Designing a minibinder against a Lactobacillus bacteriocin immunity protein

Target, the bacteriocin immunity protein: MKLVHGFLVVLKSGVNGGKNMKNPMEGVGTHPDISPKDNEFMIKVRELVDSDPDLLGNSDIMKLVKVALFRAGKNEPVHEIANELDDGLSGYLAKNDFKAPAGVKKLQAELQKYIEV

Starting minibinder: PEELFREAEELYREAEALAARRTEKNVEHIQNLMLRFIDVASILNDFMPLSEEDYERLLDLSRRMLKLARKQGFDKIAKRVEELIAEVEAKRNS

Predicted starting complex, target first:
Amino acid sequence: MKLVHGFLVVLKSGVNGGKNMKNPMEGVGTHPDISPKDNEFMIKVRELVDSDPDLLGNSDIMKLVKVALFRAGKNEPVHEIANELDDGLSGYLAKNDFKAPAGVKKLQAELQKYIEV
Amino acid sequence: PEELFREAEELYREAEALAARRTEKNVEHIQNLMLRFIDVASILNDFMPLSEEDYERLLDLSRRMLKLARKQGFDKIAKRVEELIAEVEAKRNS
């Protein structure tokens, strides 16, 4: 329910996006319609997930990641995206008694770099 | 879900237009549009209630994007679109 509500809000605000991709190993955004910080966030999150089979194979985690990537592609503020993804991951950890793969905490550690400032 | 379908269609149309006029300078932009298409299509498939007509529309768009990605030689993107198509078909039949 929480994801559905926030998802609908994102849909209403997201009509203007939809253009940009750089080589995953480059840290420089080239698309004028998406902020450099959103491009960097998308690249880093994709790299972490794609390199970790325990994340990529976890449908609950991947649903949270997909929403975060979609919101970043809509140029939403990265600190909000990172906070909400981190909250979702913490909820996952609480339900699974921290039996989740180390990749969840590694992803949360990376998110701290974006949460704020 | 109509707003998301319109966005997915626009991503496809823009990728197709740039691919028709492909240059060394726009390759990354074409690839970005295709990856953004996959993100939008994944949201539609994972989080929206889809009718049979919606599934047919999503599959048609995804197969068009797959053909475009293959034509451009973007093999990794084509693989991701194939996986998306399989996920959509699996949900439709579940």

All structures here were modeled, so every effect on binding is a prediction rather than a measurement.

1. The first design changed the starting binder's Glu7 to Asp and Phe47 to Leu, and predicted binding was much weaker. Glu7, in helix 1, had formed a salt bridge with target Lys74, while Phe47, in helix 2, had rested against target Phe7, Lys63 and Val67. Smaller side chains may have fallen short of these partners, but the complex could not be modeled reliably.

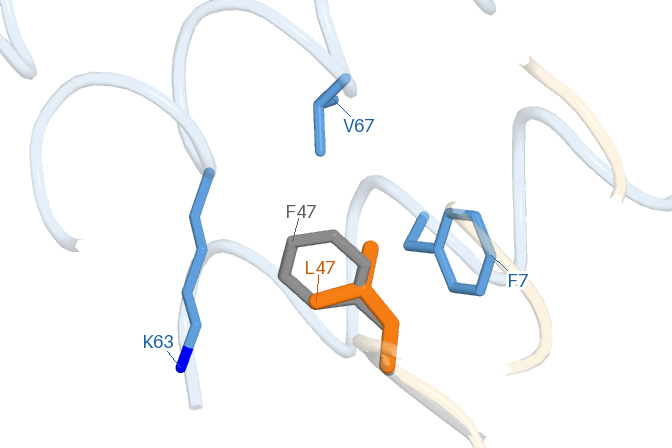
Binder Phe47 to Leu beside target Phe7, Lys63 and Val67, with the old side chain gray, the new one orange and target residues blue. These views use one predicted model apiece and draw its polar contacts as dashes; a bond that most other predictions lack is treated as absent in the text.

2. Mutating Glu14 to Gln and Asp46 to Tyr also left predicted binding far weaker than that of the start, still the current lead. Binder Glu14 had no consistent partner, whereas Asp46 in helix 2 had paired with target Lys66. Losing that charge pair was a plausible cause, although no dependable model emerged.

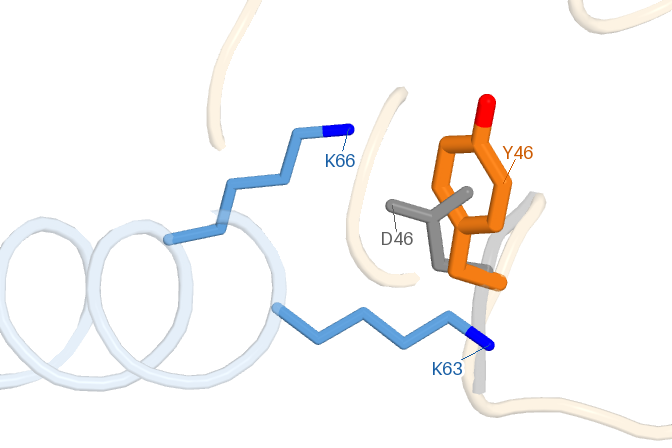
Binder Asp46 to Tyr, with target Lys63 and Lys66.

3. With Glu28 to Tyr and Phe47 to Glu, both in helix 2, predicted binding was much weaker. The binder's placement became uncertain. Its Glu28 had made no lasting contact, so suspicion fell on position 47, where a carboxylate would poorly suit the nonpolar target residues Phe7 and Val67.

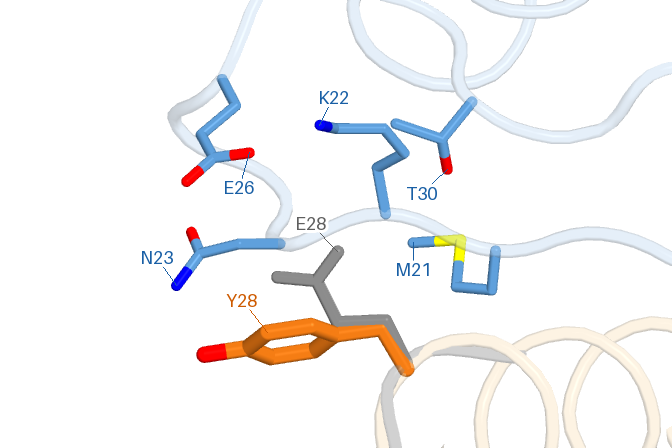
Binder Glu28 to Tyr, overlaid on the earlier model near target Met21, Lys22, Asn23, Glu26 and Thr30.

4. Leu4 to Tyr and Leu11 to Thr, in helix 1, gave far weaker predicted binding. Binder Leu4 had leaned on target Phe70, while Leu11 had no regular target contact. Tyrosine may have been too bulky, or threonine may have destabilized the helix; there was no trustworthy complex to inspect.

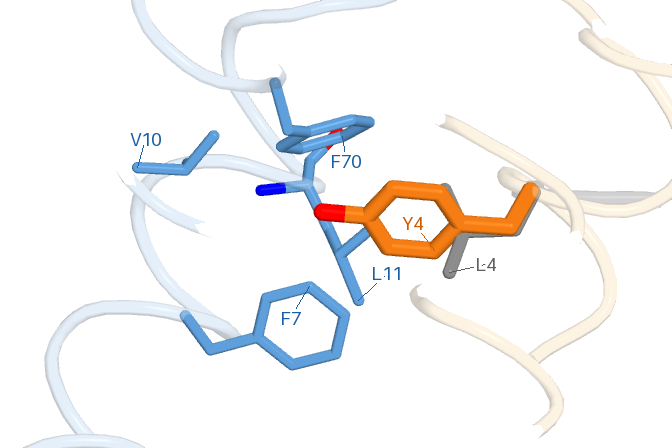
Binder Leu4 to Tyr, with target Phe7, Val10, Leu11 and Phe70.

5. Pairing Ile43 to Leu with Phe47 to Asp made predicted binding much weaker. Binder Ile43, a helical turn from Phe47, had nestled against target Phe7, Val67 and Phe70. The new contacts were unresolved, but reshaping one side chain and charging its neighbor probably spoiled the fit to this hydrophobic patch.

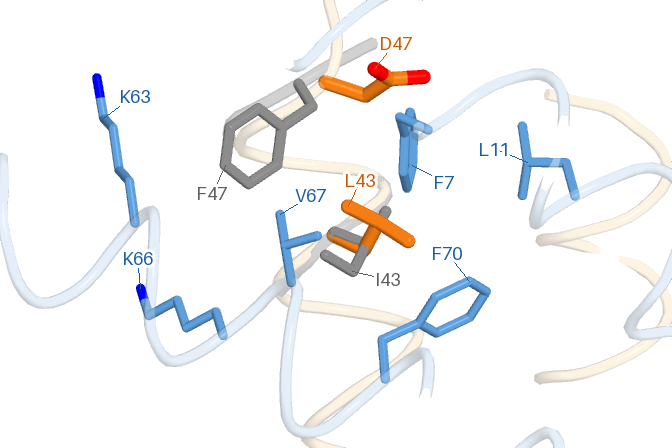
Binder Ile43 to Leu and Phe47 to Asp, with target residues including Phe7, Val67 and Phe70.

6. Predicted binding was weaker after Leu4 to Ile and Arg36 to Phe. Binder Arg36, in helix 2, had touched target Ile34 and hydrogen-bonded to the backbone of target Gly73, a bond that a phenyl ring cannot make. Isoleucine may also have fitted target Phe70 less well. This design could not be placed with confidence.

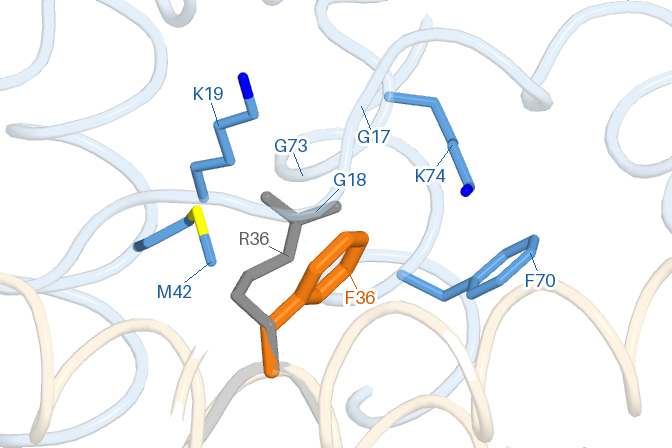
Binder Arg36 to Phe, with target residues including Phe70, Gly73 and Lys74.

7. Glu28 to Leu and Ser42 to Asn, in helix 2, gave much stronger predicted binding, and this design became the current lead. Local contacts did not explain why: binder position 28 still lacked a steady partner, and Asn42 lay against target Lys66 as serine had. The binder shifted, however, so that its Glu7 hydrogen-bonded to target His31, its Leu11 met the same histidine, and its Glu14 hydrogen-bonded to target Thr30. Engaging that target loop may have helped.

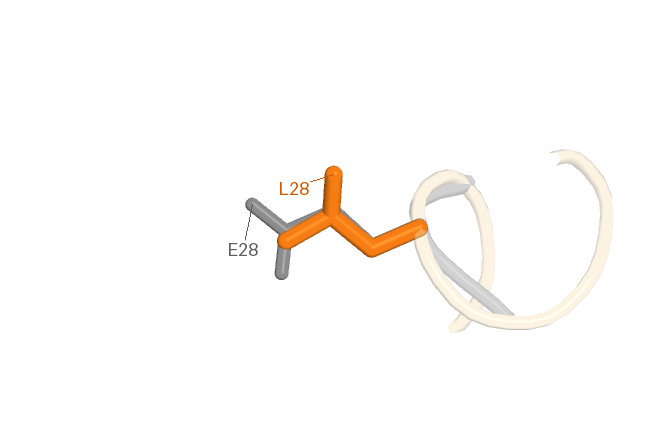
Binder Glu28 to Leu, with no target residue near enough to draw.

8. Changing Arg36 to Gln and Asp39 to Leu made predicted binding far weaker than the current lead's. Binder Arg36 had hydrogen-bonded to the target backbone at Pro32 and Gly73. A turn along helix 2, Asp39 had formed a salt bridge with target Arg46 and touched target Leu69. No reliable arrangement emerged, perhaps because glutamine lacks arginine's reach and leucine cannot pair with a charge.

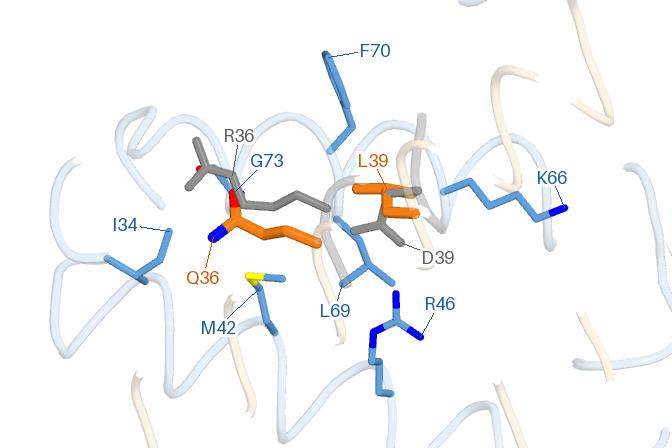
Binder Arg36 to Gln and Asp39 to Leu, with target residues including Ile34, Arg46, Leu69 and Gly73.

9. For Val40 to Ile in helix 2 and Glu87 to Asp in helix 4, predicted binding was much weaker. Binder position 40 stayed against target Phe70, but Asp87 lost the salt bridge that glutamate had made with target Lys66, presumably for lack of length. The binder also moved, and its helix 1 lost contacts with target Thr30 and His31. Either mutation could have been responsible.

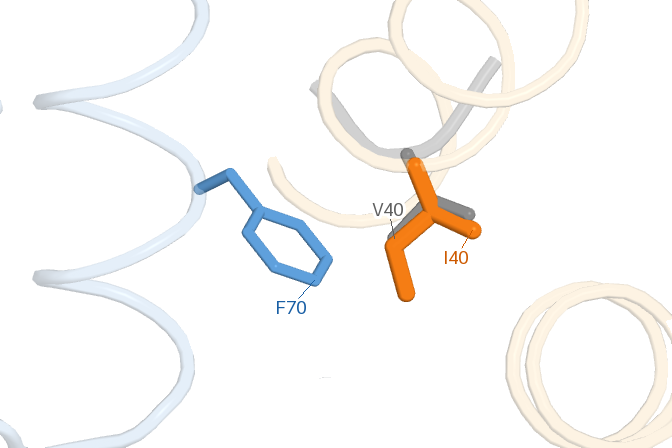
Binder Val40 to Ile beside target Phe70.

10. Ala17 to Gly with Asp39 to Leu produced far weaker predicted binding. Binder Ala17 had only grazed target Val28, though glycine could have loosened helix 1. Leu39 again removed the charge facing target Arg46, and again the complex was uncertain. The repetition suggested that Asp39 mattered, without isolating its effect.

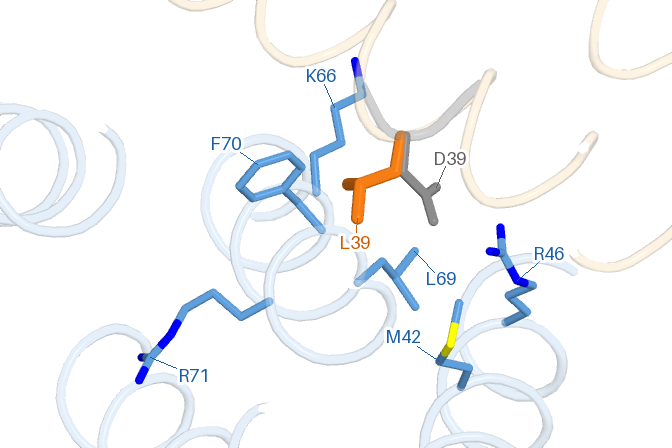
Binder Asp39 to Leu, with target residues including Arg46, Leu69 and Phe70.

11. The helix 1 mutations Glu3 to Lys and Glu10 to Met led to weaker predicted binding. Binder Lys3 kept the contact with target Val15, and Met10 settled against target His31, which glutamate had only brushed. Binder Met48 also reached target Phe7, but binder Glu14 lost its hydrogen bond to target Thr30. The added packing apparently did not offset that loss or the altered charge.

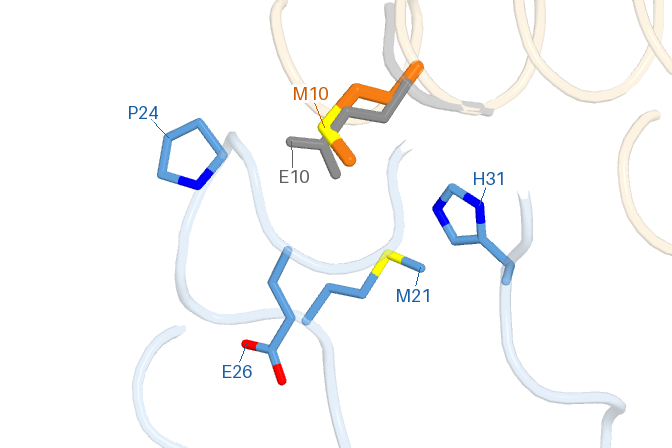
Binder Glu10 to Met, with target Met21, Pro24, Glu26 and His31.

12. With Val40 to Thr and Arg80 to Lys, predicted binding was stronger, and both mutations joined the current lead. Threonine, close to valine in size, stayed against target Phe70. In binder helix 4, Lys80 kept the salt bridge to target Asp50 without arginine's close approach to target Arg46, which may have eased repulsion between positive charges. The binder shifted, bringing its His29 against target His31 while helix 1 gave up contacts with that loop.

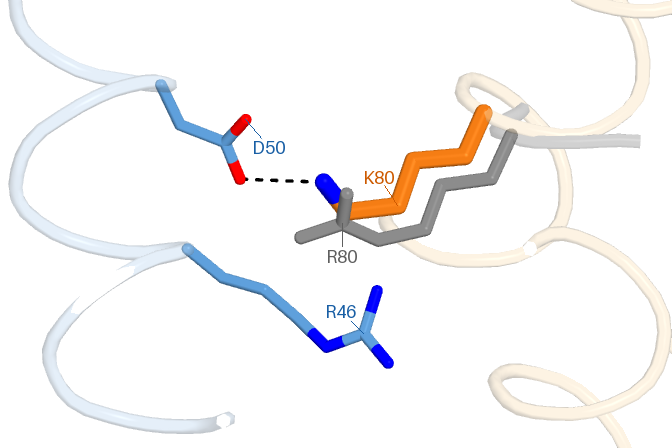
Binder Arg80 to Lys, with target Arg46 and Asp50.

13. Predicted binding became much weaker with Arg36 to Lys and Lys80 to Tyr. Binder Lys36 only skimmed target Asp33, Ile34 and Gly73, losing the backbone hydrogen bond, so positive charge alone seemed insufficient there. Binder Tyr80 traded the salt bridge with target Asp50 for contacts with target Gly6 and Phe7. In the altered arrangement, binder Leu35 also left target Arg46.

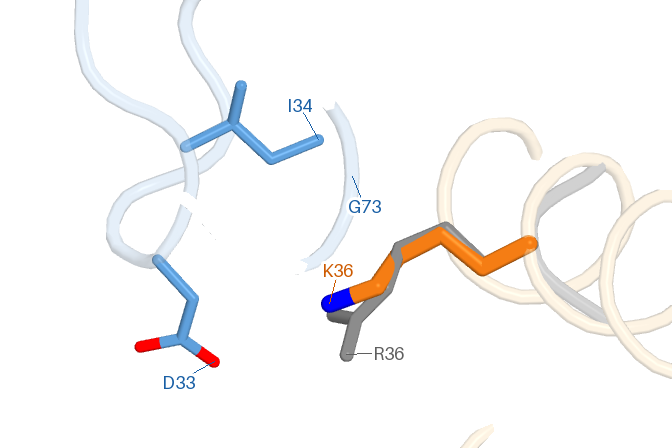
Binder Arg36 to Lys, with target Asp33, Ile34 and Gly73.

14. Combining Arg13 to Glu with Asn42 to Ser gave far weaker predicted binding. Binder position 13, in helix 1, had no stable target contact in either form, and Ser42 still met target Lys66. The binder moved, however, and its His29 lost touch with target His31. Together with design 7, this hinted that Asn42 helped position the binder, although it was never changed alone.

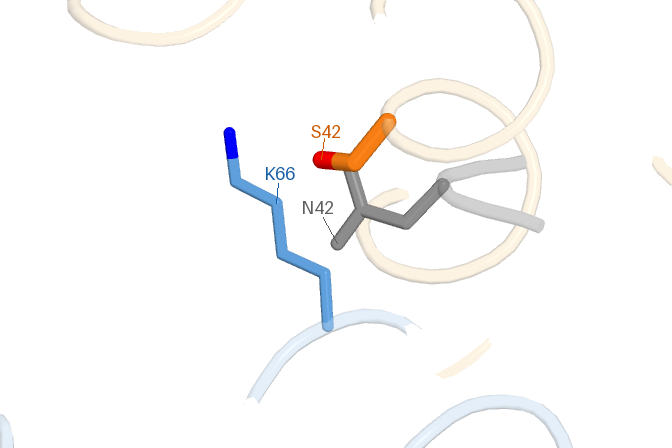
Binder Asn42 to Ser beside target Lys66.

15. Arg13 to Phe and Phe47 to Tyr made predicted binding weaker. Binder position 13 remained without a partner. As the binder shifted, its Tyr47 stayed on target Val67 and hydrogen-bonded to the backbone of target Lys63, but no longer packed against that lysine or target Phe7. The new bond may have been worth less than the lost packing.

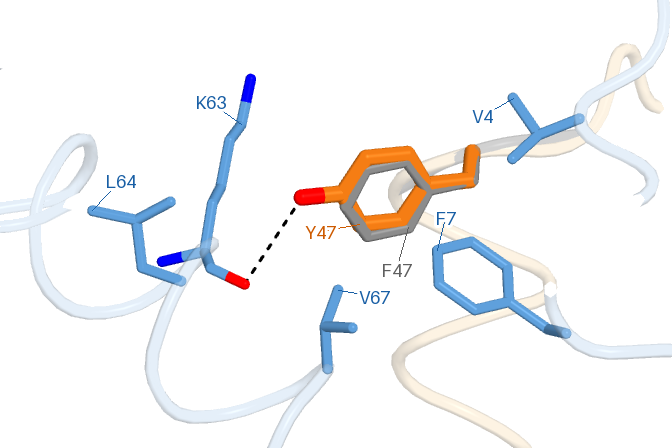
Binder Phe47 to Tyr, with target Val4, Phe7, Lys63, Leu64 and Val67.

16. After Asn32 to Ser in helix 2 and Glu83 to Arg in helix 4, predicted binding was stronger, making this design the current lead. Binder Asn32 had scarcely reached target Asn39, whereas Ser32, in the repositioned binder, fitted against target Gly29, Thr30 and His31. Its smaller size may have let the loop approach. Binder Arg83 could also have contributed, since its long side chain met target Leu56 where glutamate had found no steady partner.

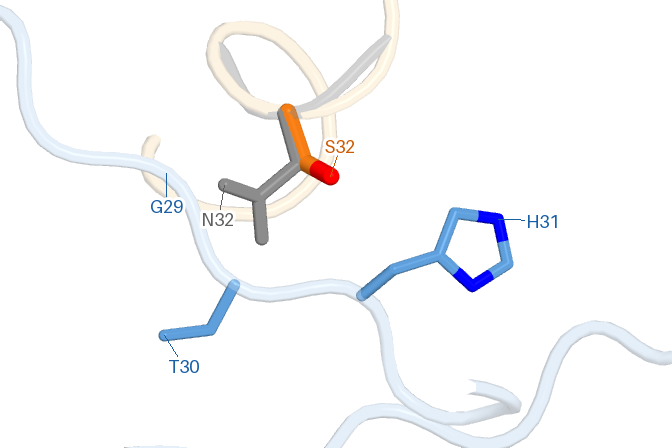
Binder Asn32 to Ser, with target Gly29, Thr30 and His31.

17. His29 to Lys and Leu35 to Asn, in helix 2, gave weaker predicted binding. Binder His29 had hydrogen-bonded to target His31 and lain against it and target Pro32. Lysine instead bonded to that histidine's backbone and paired with target Asp33, while binder Asn35 kept the contact with target Arg46. A shift brought binder Leu11 and Glu14 to target His31, but binder Ser32 left target Thr30 and His31, and binder Arg36 lost its bond to target Gly73. These losses may have outweighed the gains.

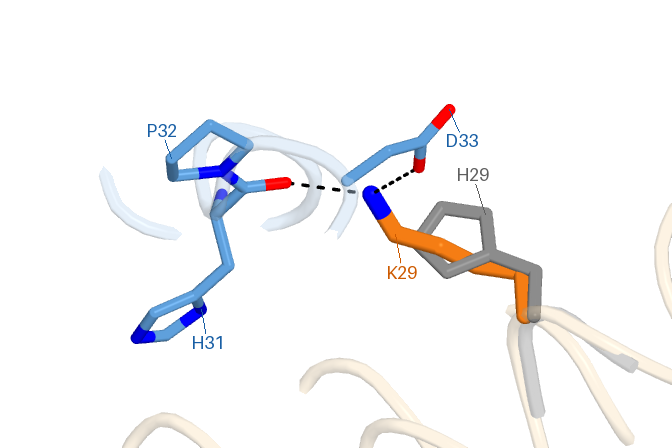
Binder His29 to Lys, with target His31, Pro32 and Asp33.

Design 16 was the best overall, with much stronger predicted binding than the start. It carried Glu28 to Leu, Asn32 to Ser, Val40 to Thr, Ser42 to Asn, Arg80 to Lys and Glu83 to Arg.

Its sequence: PEELFREAEELYREAEALAARRTEKNVLHIQSLMLRFIDTANILNDFMPLSEEDYERLLDLSRRMLKLARKQGFDKIAKKVERLIAEVEAKRNS

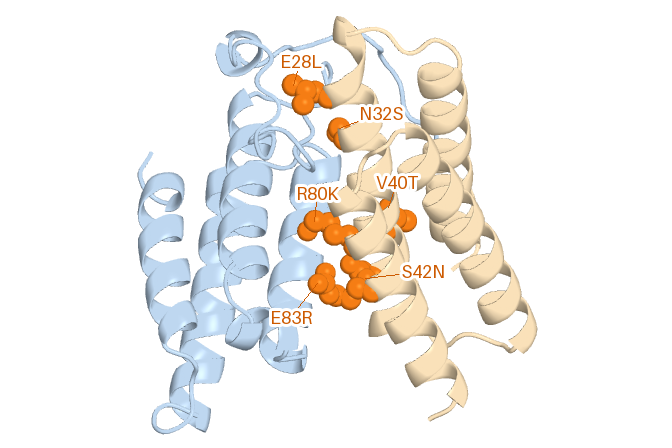
The whole final complex, with the target pale blue, the binder pale orange and side chains that differ from the start as orange spheres.

The predictions favored an interface centered on binder helix 2, though paired mutations left each residue's share uncertain. Hydrophobic Ile43 and Phe47, with compact Thr40 and helix 1's Leu4, covered the patch around target Val67 and Phe70. Complementary charges surrounded it: binder Glu7 faced target Lys74, binder Asp39 faced target Arg46, binder Asp46 and Glu87 faced target Lys66, and binder Lys80 faced target Asp50. Binder Leu28, His29 and a small Ser32 met the target loop from Met25 to Pro32. The favored binder also had Arg36 reaching the backbone of target Gly73, Asn42 beside target Lys66 and Arg83 against target Leu56. The predictions went against designs that removed the acids at binder positions 39 or 46, shortened those at 7 or 87, replaced Arg36, or put a smaller, charged or more polar side chain in place of Phe47.